# Nanobody variants against methylated-DNA--[protein]-cysteine S-methyltransferase

Target, from Pseudomonadota: MKKTDQQCDVVFSTDLATIGLRFAGSKLIRVKYLDKQSAERALKTSQKAPPGKIAEAVKTKIEKYLEPGSKSKSIKVDVLLNVTPFQGEVLKQLQEIPYGETRSYGEIAKILKTSARAVGNACRNNPVPIIIPCHRVVAASGIGGYDGAKSGELLTIKRKLLMREGVSL

Starting nanobody (both chains numbered sequentially): QVQLQESGGGLVQPGGSLRLSCIASGRTFSIDAMGWFRQVPGKERTFVSGIFSGNDDTYYVNSVKGRFTISRDRAKNTVYLQMNSLKPEDTAVYYCAALLSDLRGMYWGQGTQVTVSS

A model of the two together, with the target as the first chain:
């Protein structure tokens, strides 16, 4: 389910990134990191009606969770995931990684009896980053990629998340 | 192994300034980010500021924005924290931290005490 749905129900900026959210009814279905160009377009489009109560509440939870000095170590948001059974298994493993810890792609692959590449693909296609912490999965020899990128602004977001969490060796 | 050595802590009056330094030494593959955390006795260590290797992007906790500036000298593998307009609530042990590209986690320094009091 990798449609180019560019519509975001809510768009907002944080010190970490500009974030777009999409909902199906009351459930969050997509979190996107927007680049500068996409953020400008999405912010202009979102000038229409203000977000509903549920969308505003989820935005506030994410804003508070992402505050650089936040002491919150978890975030709970009601999500609706339309993913393959395999991707669902990977996302479950991600949800078990505590704040401040990491796992390698190979470690998860061993648990699920699959390849590190398959786990990496499932992480790349995580529909709700932040909520399901794919940033806590790293390569055995380094930080790895994030949201399909191995360099640039998206990888900087992963580094910010890992640094603020004080990740353990 | 990477070793981090902090310096520049001390006692200062409210409104004063200090500059912390942290030199990374030892055998390293690559440092993705360096930064500062602080700890008050009996509480957990908390993030203060970071500087990231990509484009030297910086990141600050809100309570220090506009007062603290993180910077680095890549040639010396050194990161600095310029702390201006210091307040008593900035009193803590300040720890340097490095996130390495080839390791899963952070290396920590030994800490340097900053005390802001009249």
């Amino acid at each position: 389910m990798k449609k180019t749905d560019q519509q975001c129900d809510v768009v907002f900026s944080t010190d970490l990134a500009t974030i777009g959210l999409r909902f199906a009814g009351s459930k969050l279905i997509r979190v996107k990191y927007l680049d500068k160009q996409s953020a400008e377009r999405a912010l202009k489009t979102s000038q229409k009606a203000p977000p509903g109560k549920i969308a505003e509440a989820v935005k506030t939870k994410i804003e508070k969770y992402l505050e650089p000095g936040s002491k919150s170590k978890s975030i709970k948001v009601d999500v609706l995931l339309n993913v393959t059974p395999f991707q669902g298994e990977v996302l479950k493993q991600l949800q078990e990684i505590p704040y401040g810890e990491t796992r390698s792609y190979g470690e998860i692959a061993k648990i699920l009896k699959t390849s590190a590449r398959a786990v990496g693909n499932a992480c790349r296609n995580n529909p709700v980053p932040i909520i399901i912490p794919c940033h806590r999965v790293v390569a055995a020899s380094g930080i790895g990629g994030y949201d399909g990128a191995k360099s640039g602004e998206l990888l900087t977001i992963k580094r910010k998340l890992l640094m603020r969490e004080g990740v353990s060796l | 192994q990477v070793q981090l050595q902090e310096s520049g802590g001390g006692l200062v009056q409210p409104g004063g300034s200090l500059r912390l330094s942290c030199i990374a030494s030892g055998r390293t593959f690559s440092i993705d980010a360096m930064g500062w955390f602080r700890q008050v006795p009996g509480k957990e260590r908390t993030f203060v500021s970071g500087i990231f290797s990509g484009n030297d992007d910086t990141y600050y906790v809100n309570s220090v924005k506009g007062r603290f500036t993180i910077s680095r000298d890549r040639a010396k593998n050194t990161v600095y924290l310029q702390m201006n307009s210091l307040k008593p609530e900035d009193t803590a042990v300040y720890y340097c931290a490095a996130l390495l590209s080839d390791l899963r986690g952070m290396y920590w320094g030994q800490g340097t005490q900053v005390t802001v009091s009249s």

All structures and binding effects here are computed predictions, not laboratory measurements.

## Variant 1

The substitutions are D32->F, T58->E, Y59->Q and R104->I. In CDR1, D32 salt-bridges target R159. In CDR2, Y59 rests against target D15, P68 and K160. T58 and CDR3's R104 only graze the target.

Predicted engagement fades, so the start remains the running best. Q59 hydrogen-bonds to target R164 and I104 meets target G142, but the salt bridge disappears and A33 and F47 leave target M163. These losses probably outweigh the gains.

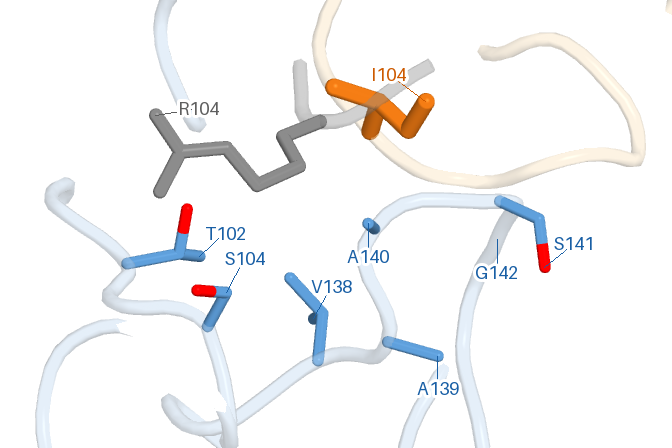
R104->I near target V138, A140 and G142, with the old side chain gray, the new orange and target residues blue. Here and below, any dashes link polar atoms that lie close in one sampled model; only those that persist from model to model count as bonds in the text.

## Variant 2

D57->I and M106->S replace a CDR2 salt bridge to target K160 and a CDR3 side chain covering target M163, G166 and V167.

On this prediction, binding would be much weaker, with no reliable placement. Isoleucine cannot pair with a charge and serine covers little surface, so either could be responsible.

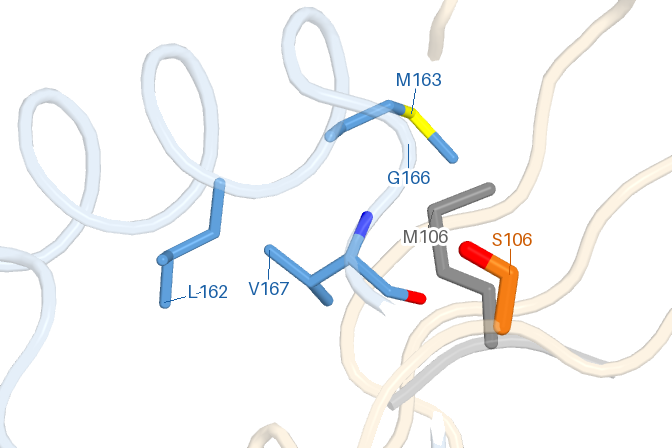
M106->S, overlaid on the earlier pose, near target M163, G166 and V167.

## Variant 3

This variant combines A33->I, F52->L, L103->R and M106->L. A33 and M106 contact target M163, F52 spans target R159, K160 and M163, and L103 brushes target L169.

The predicted change in binding is an increase, making this the running best. I33 now spans target R159, K160 and M163, while L52 meets target T156 and K160. The binder's R103 gains a backbone hydrogen bond to target I143, and L106 keeps one to target V167. Fuller packing and backbone pairing plausibly offset the loss of D57's salt bridge.

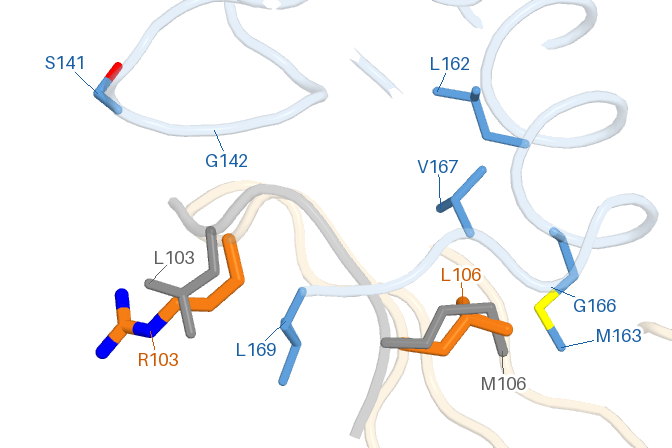
M106->L and L103->R near target G142, M163, V167 and L169.

## Variant 4

Next come Y59->I and R104->G. Y59 leans on target K160, while R104 now salt-bridges target E107 and lies against target V138 and A140.

Engagement likely fades sharply, and the complex is uncertain. Glycine removes both charge and packing, a plausible cause, though I59 may contribute.

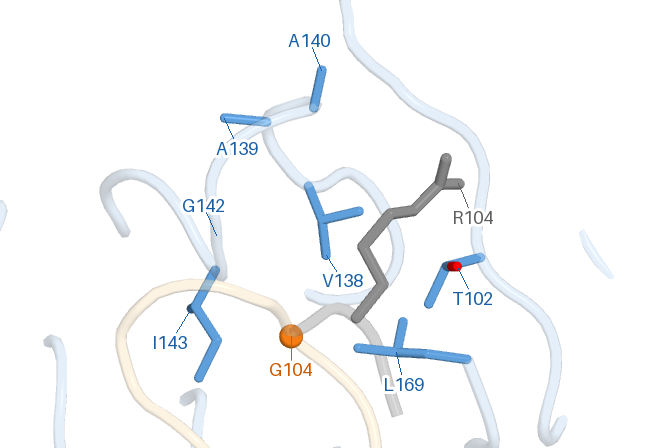
R104->G near target T102, V138 and A140.

## Variant 5

The substitutions are I33->Y, G35->Q, Y59->D and S101->Q. I33 covers target R159, K160 and M163, G35 skims target M163, and Y59 contacts target K160. S101 pairs its backbone with target I143 and G144.

Binding is predicted to be much weaker. Q35 hydrogen-bonds to target M163's backbone, but Y33 keeps only that methionine and Q101 loses the backbone pairing. D59 salt-bridges target R164 yet sits near target D15, so repulsion may add to the damage.

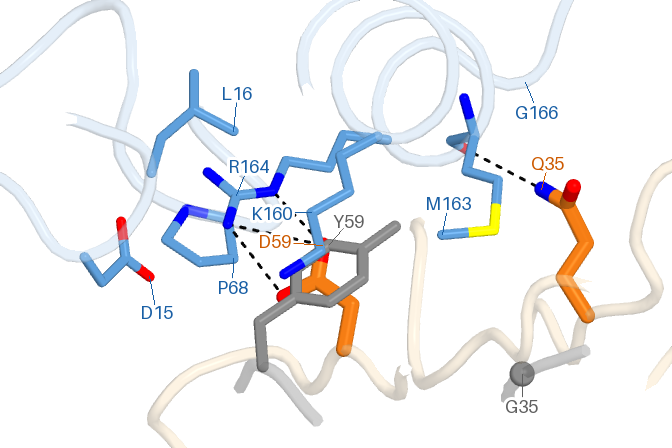
Y59->D and G35->Q near target D15, M163 and R164.

## Variant 6

D32->L and Y59->M replace the salt-bridge partner of target R159 and the ring beside target K160.

Computed binding increases, and both substitutions join the running best. L32 and M59 keep those same neighbours, and D57 regains its salt bridge to target K160, though K65 loses one to target D15. Flexible nonpolar side chains may suit the hydrocarbon stems of arginine and lysine.

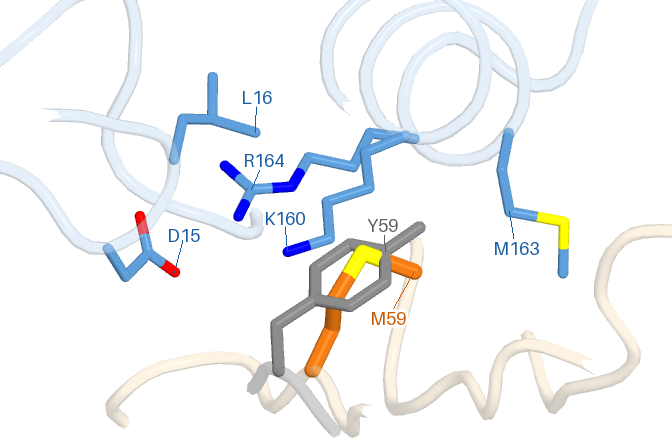
Y59->M near target D15, K160 and R164.

## Variant 7

S53->T accompanies M59->Y. S53 has no lasting target contact, and M59 lies against target K160.

Modelled engagement fades greatly, leaving no dependable arrangement. The returning tyrosine is the more direct suspect, but earlier designs accommodate it, so any penalty would depend on context.

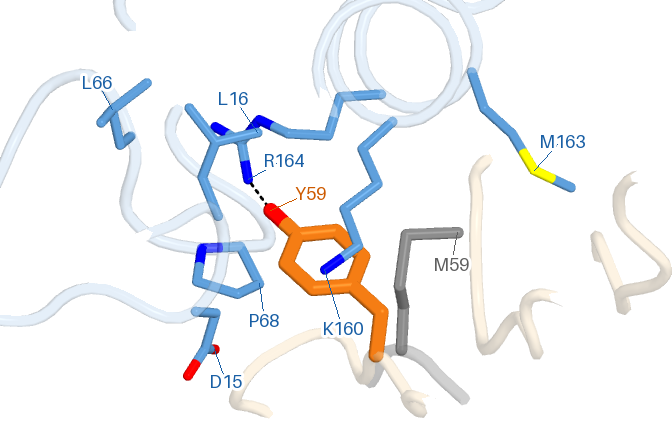
M59->Y near target D15, P68, K160 and R164.

## Variant 8

Here the pair is L32->D and G105->P. L32 contacts target R159, while G105 lightly touches target I143 and V167 to L169.

On this prediction, binding would be far weaker, with no convincing docking. Aspartate is tolerated at 32 earlier, so suspicion falls on proline, which could distort CDR3 beside L106's backbone bond.

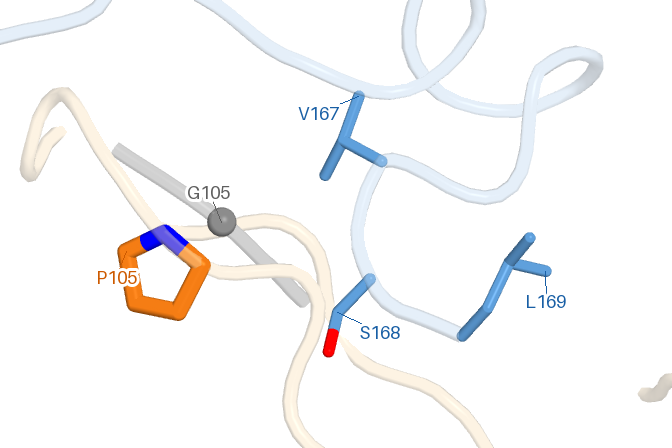
G105->P near target V167, S168 and L169.

## Variant 9

N55->D is paired with M59->Y. N55 makes no consistent contact, and M59 touches target K160.

The predicted change is a large decrease, and the binding position is unresolved. Tyrosine is shared with variant 7, although the added charge could also matter.

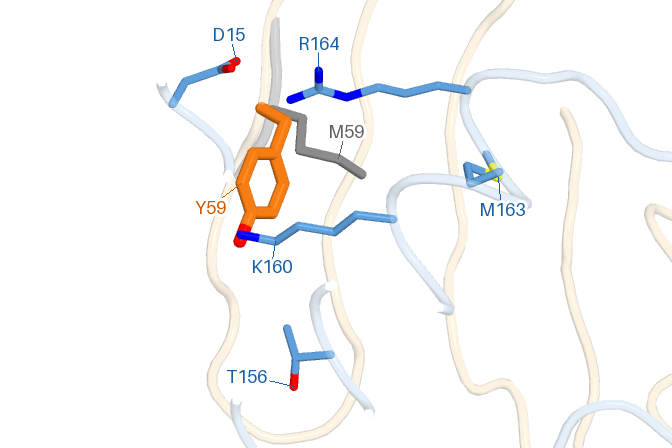
M59->Y, overlaid on the earlier pose, near target K160 and R164.

## Variant 10

S30->T changes a CDR1 residue without a stable contact, and M59->Y again changes a neighbour of target K160.

Engagement likely drops steeply, without a trustworthy complex. The same result with three different companions suggests this background prefers methionine at 59, though tyrosine is not tested alone.

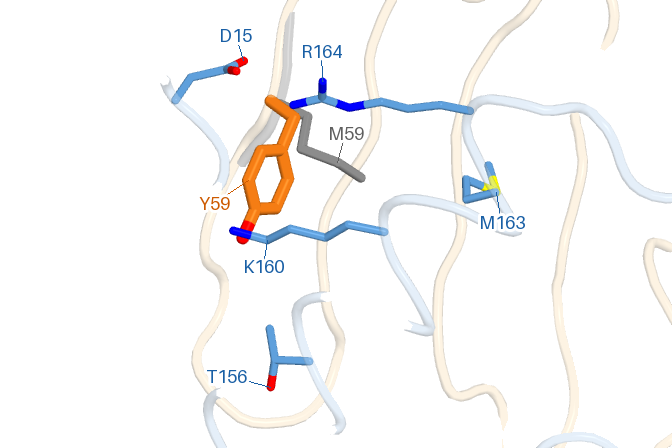
M59->Y, overlaid on the earlier pose, near target D15, K160 and M163.

## Variant 11

This variant carries L32->M, R104->L, G105->Q and Y107->Q. L32 contacts target R159, G105 grazes the target, and Y107 meets target L169. R104 hydrogen-bonds to target T102 and salt-bridges target E107.

Predicted binding is much weaker, and no orientation is credible. Leucine cannot reproduce arginine's polar bonds, but the simultaneous changes obscure the cause.

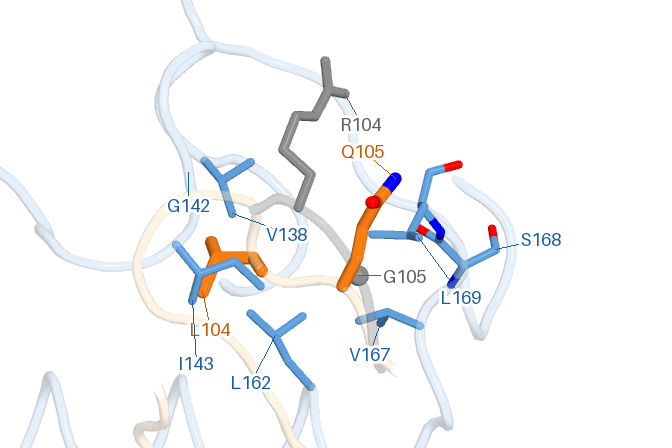
R104->L and G105->Q, overlaid on the earlier pose, near target V138, I143 and L169.

## Variant 12

F29->S and L100->A shrink two side chains. F29 has no persistent target contact, and L100 only brushes target I143.

The computed change in binding is an increase, and this becomes the running best. Both positions remain peripheral, while the binder's R104 adds packing against target R103. The contacts do little to explain the gain.

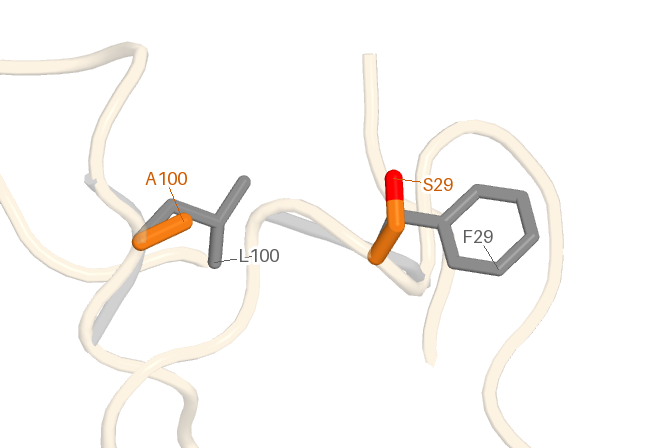
L100->A and F29->S, with no target residue close enough to draw.

## Variant 13

L99->Q and L106->E alter CDR3. L99 sits against target I143 and R159, and L106 against target M163, G166 and V167.

Expected engagement fades severely, with no reliable fit. Polar groups probably pay a cost for shedding water at these largely nonpolar contacts.

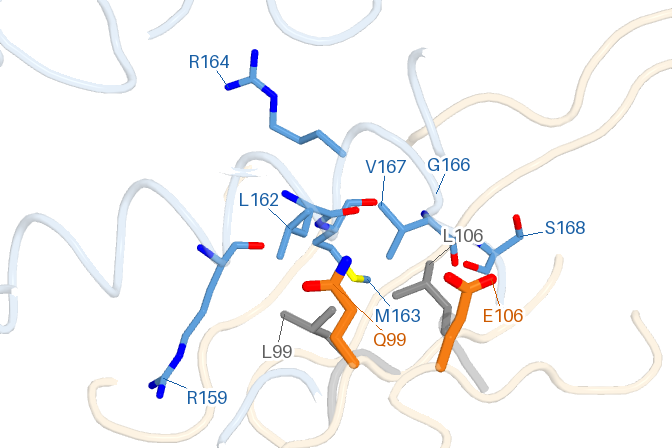
L99->Q and L106->E, overlaid on the earlier pose, near target R159, M163 and V167.

## Variant 14

L32->G and L52->F change the residues touching target R159 and K160, respectively.

On this prediction, binding would be much weaker. F52 reaches target T156, R159 and K160, but G32 scarcely meets the target. I33 leaves target K160, and S101 loses both backbone bonds. A gap at 32 or crowding at 52 may shift the binder.

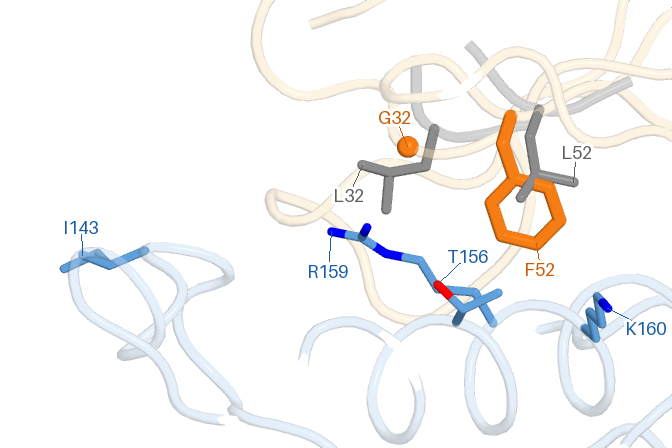
L52->F and L32->G near target T156, R159 and K160.

## Variant 15

L99->Y and L106->W put aromatic rings where leucines contact target I143 and R159, and target M163, G166 and V167.

Modelled binding shows a large decrease, with placement in doubt. Alongside variant 13, this suggests that size matters as well as polarity at one or both sites.

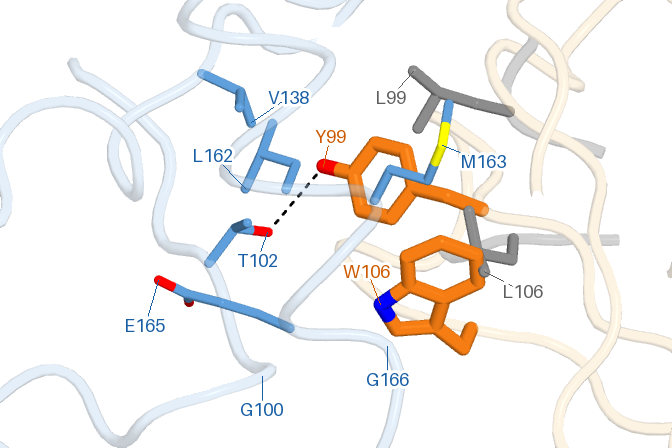
L106->W and L99->Y near target V138, L162, M163 and G166.

## Variant 16

G35->N and A97->F enlarge two small residues that skim target M163.

Engagement likely fades markedly, and no clear complex emerges. There may be little spare room around that methionine, consistent with variant 5, which also enlarges position 35.

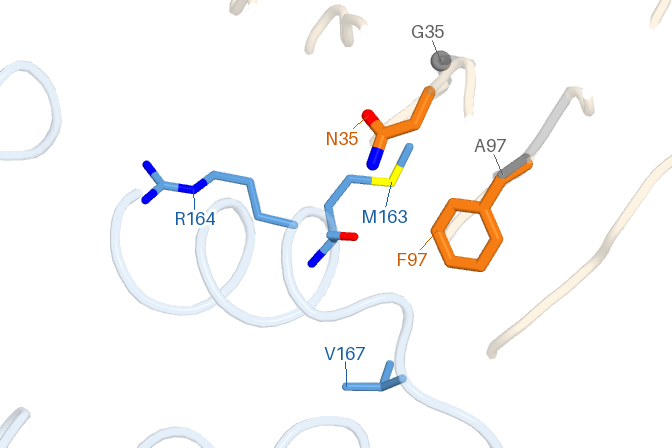
A97->F and G35->N, overlaid on the earlier pose, near target M163, R164 and V167.

## Variant 17

The substitutions are D102->N and R104->L. D102 grazes target S141 and G142, while R104 bonds to target T102 and E107.

Predicted binding is weaker, leaving the running best unchanged. L104 packs against target V138 and G142 without those polar bonds, and binder S101 and R103 lose their backbone bonds to target I143. Arginine may help hold the loop in place.

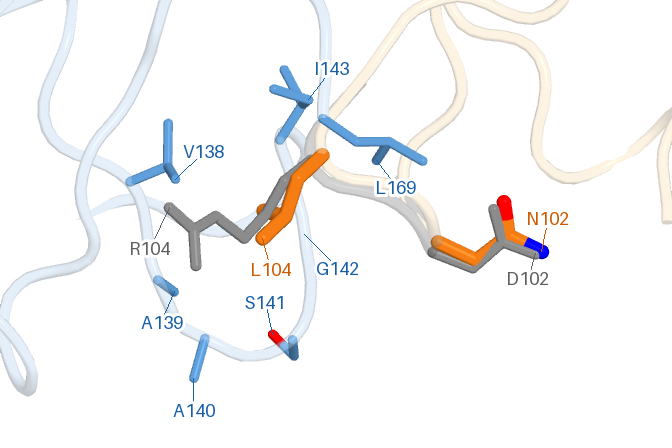
R104->L and D102->N near target V138, S141, G142 and I143.

## What this target wants

Variant 12 is the overall best, with a confidently modelled interface and far better predicted binding than the start. It carries F29->S, D32->L, A33->I, F52->L, Y59->M, L100->A, L103->R and M106->L.

Final sequence: QVQLQESGGGLVQPGGSLRLSCIASGRTSSILIMGWFRQVPGKERTFVSGILSGNDDTMYVNSVKGRFTISRDRAKNTVYLQMNSLKPEDTAVYYCAALASDRRGLYWGQGTQVTVSS

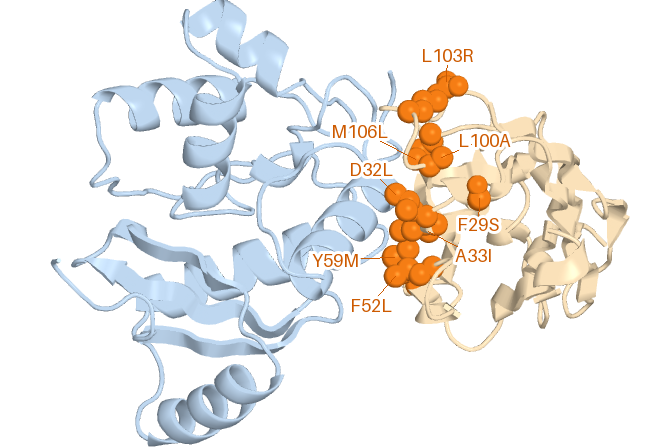
The final complex, with the target pale blue, the binder pale orange and changed side chains as orange spheres.

The predictions favor medium-sized nonpolar side chains along the target helix bearing R159, K160, M163 and R164. Binder L32, I33, L52, M59, L99 and L106 supply them, supported by framework F37 and F47. Binder D57 and E44 add salt bridges to target K160 and K73.

In CDR3, the predictions favor backbone pairing from binder positions 101, 103 and 106 to target I143, G144 and V167. They also favor arginine at 104, reaching target T102 and E107.

Since substitutions always come in groups, individual cautions remain inferences. The predictions argue against polar or bulky residues at binder positions 99 and 106, enlarging 35 or 97, glycine at 32, proline at 105, replacing R104, and restoring tyrosine at 59 in this background.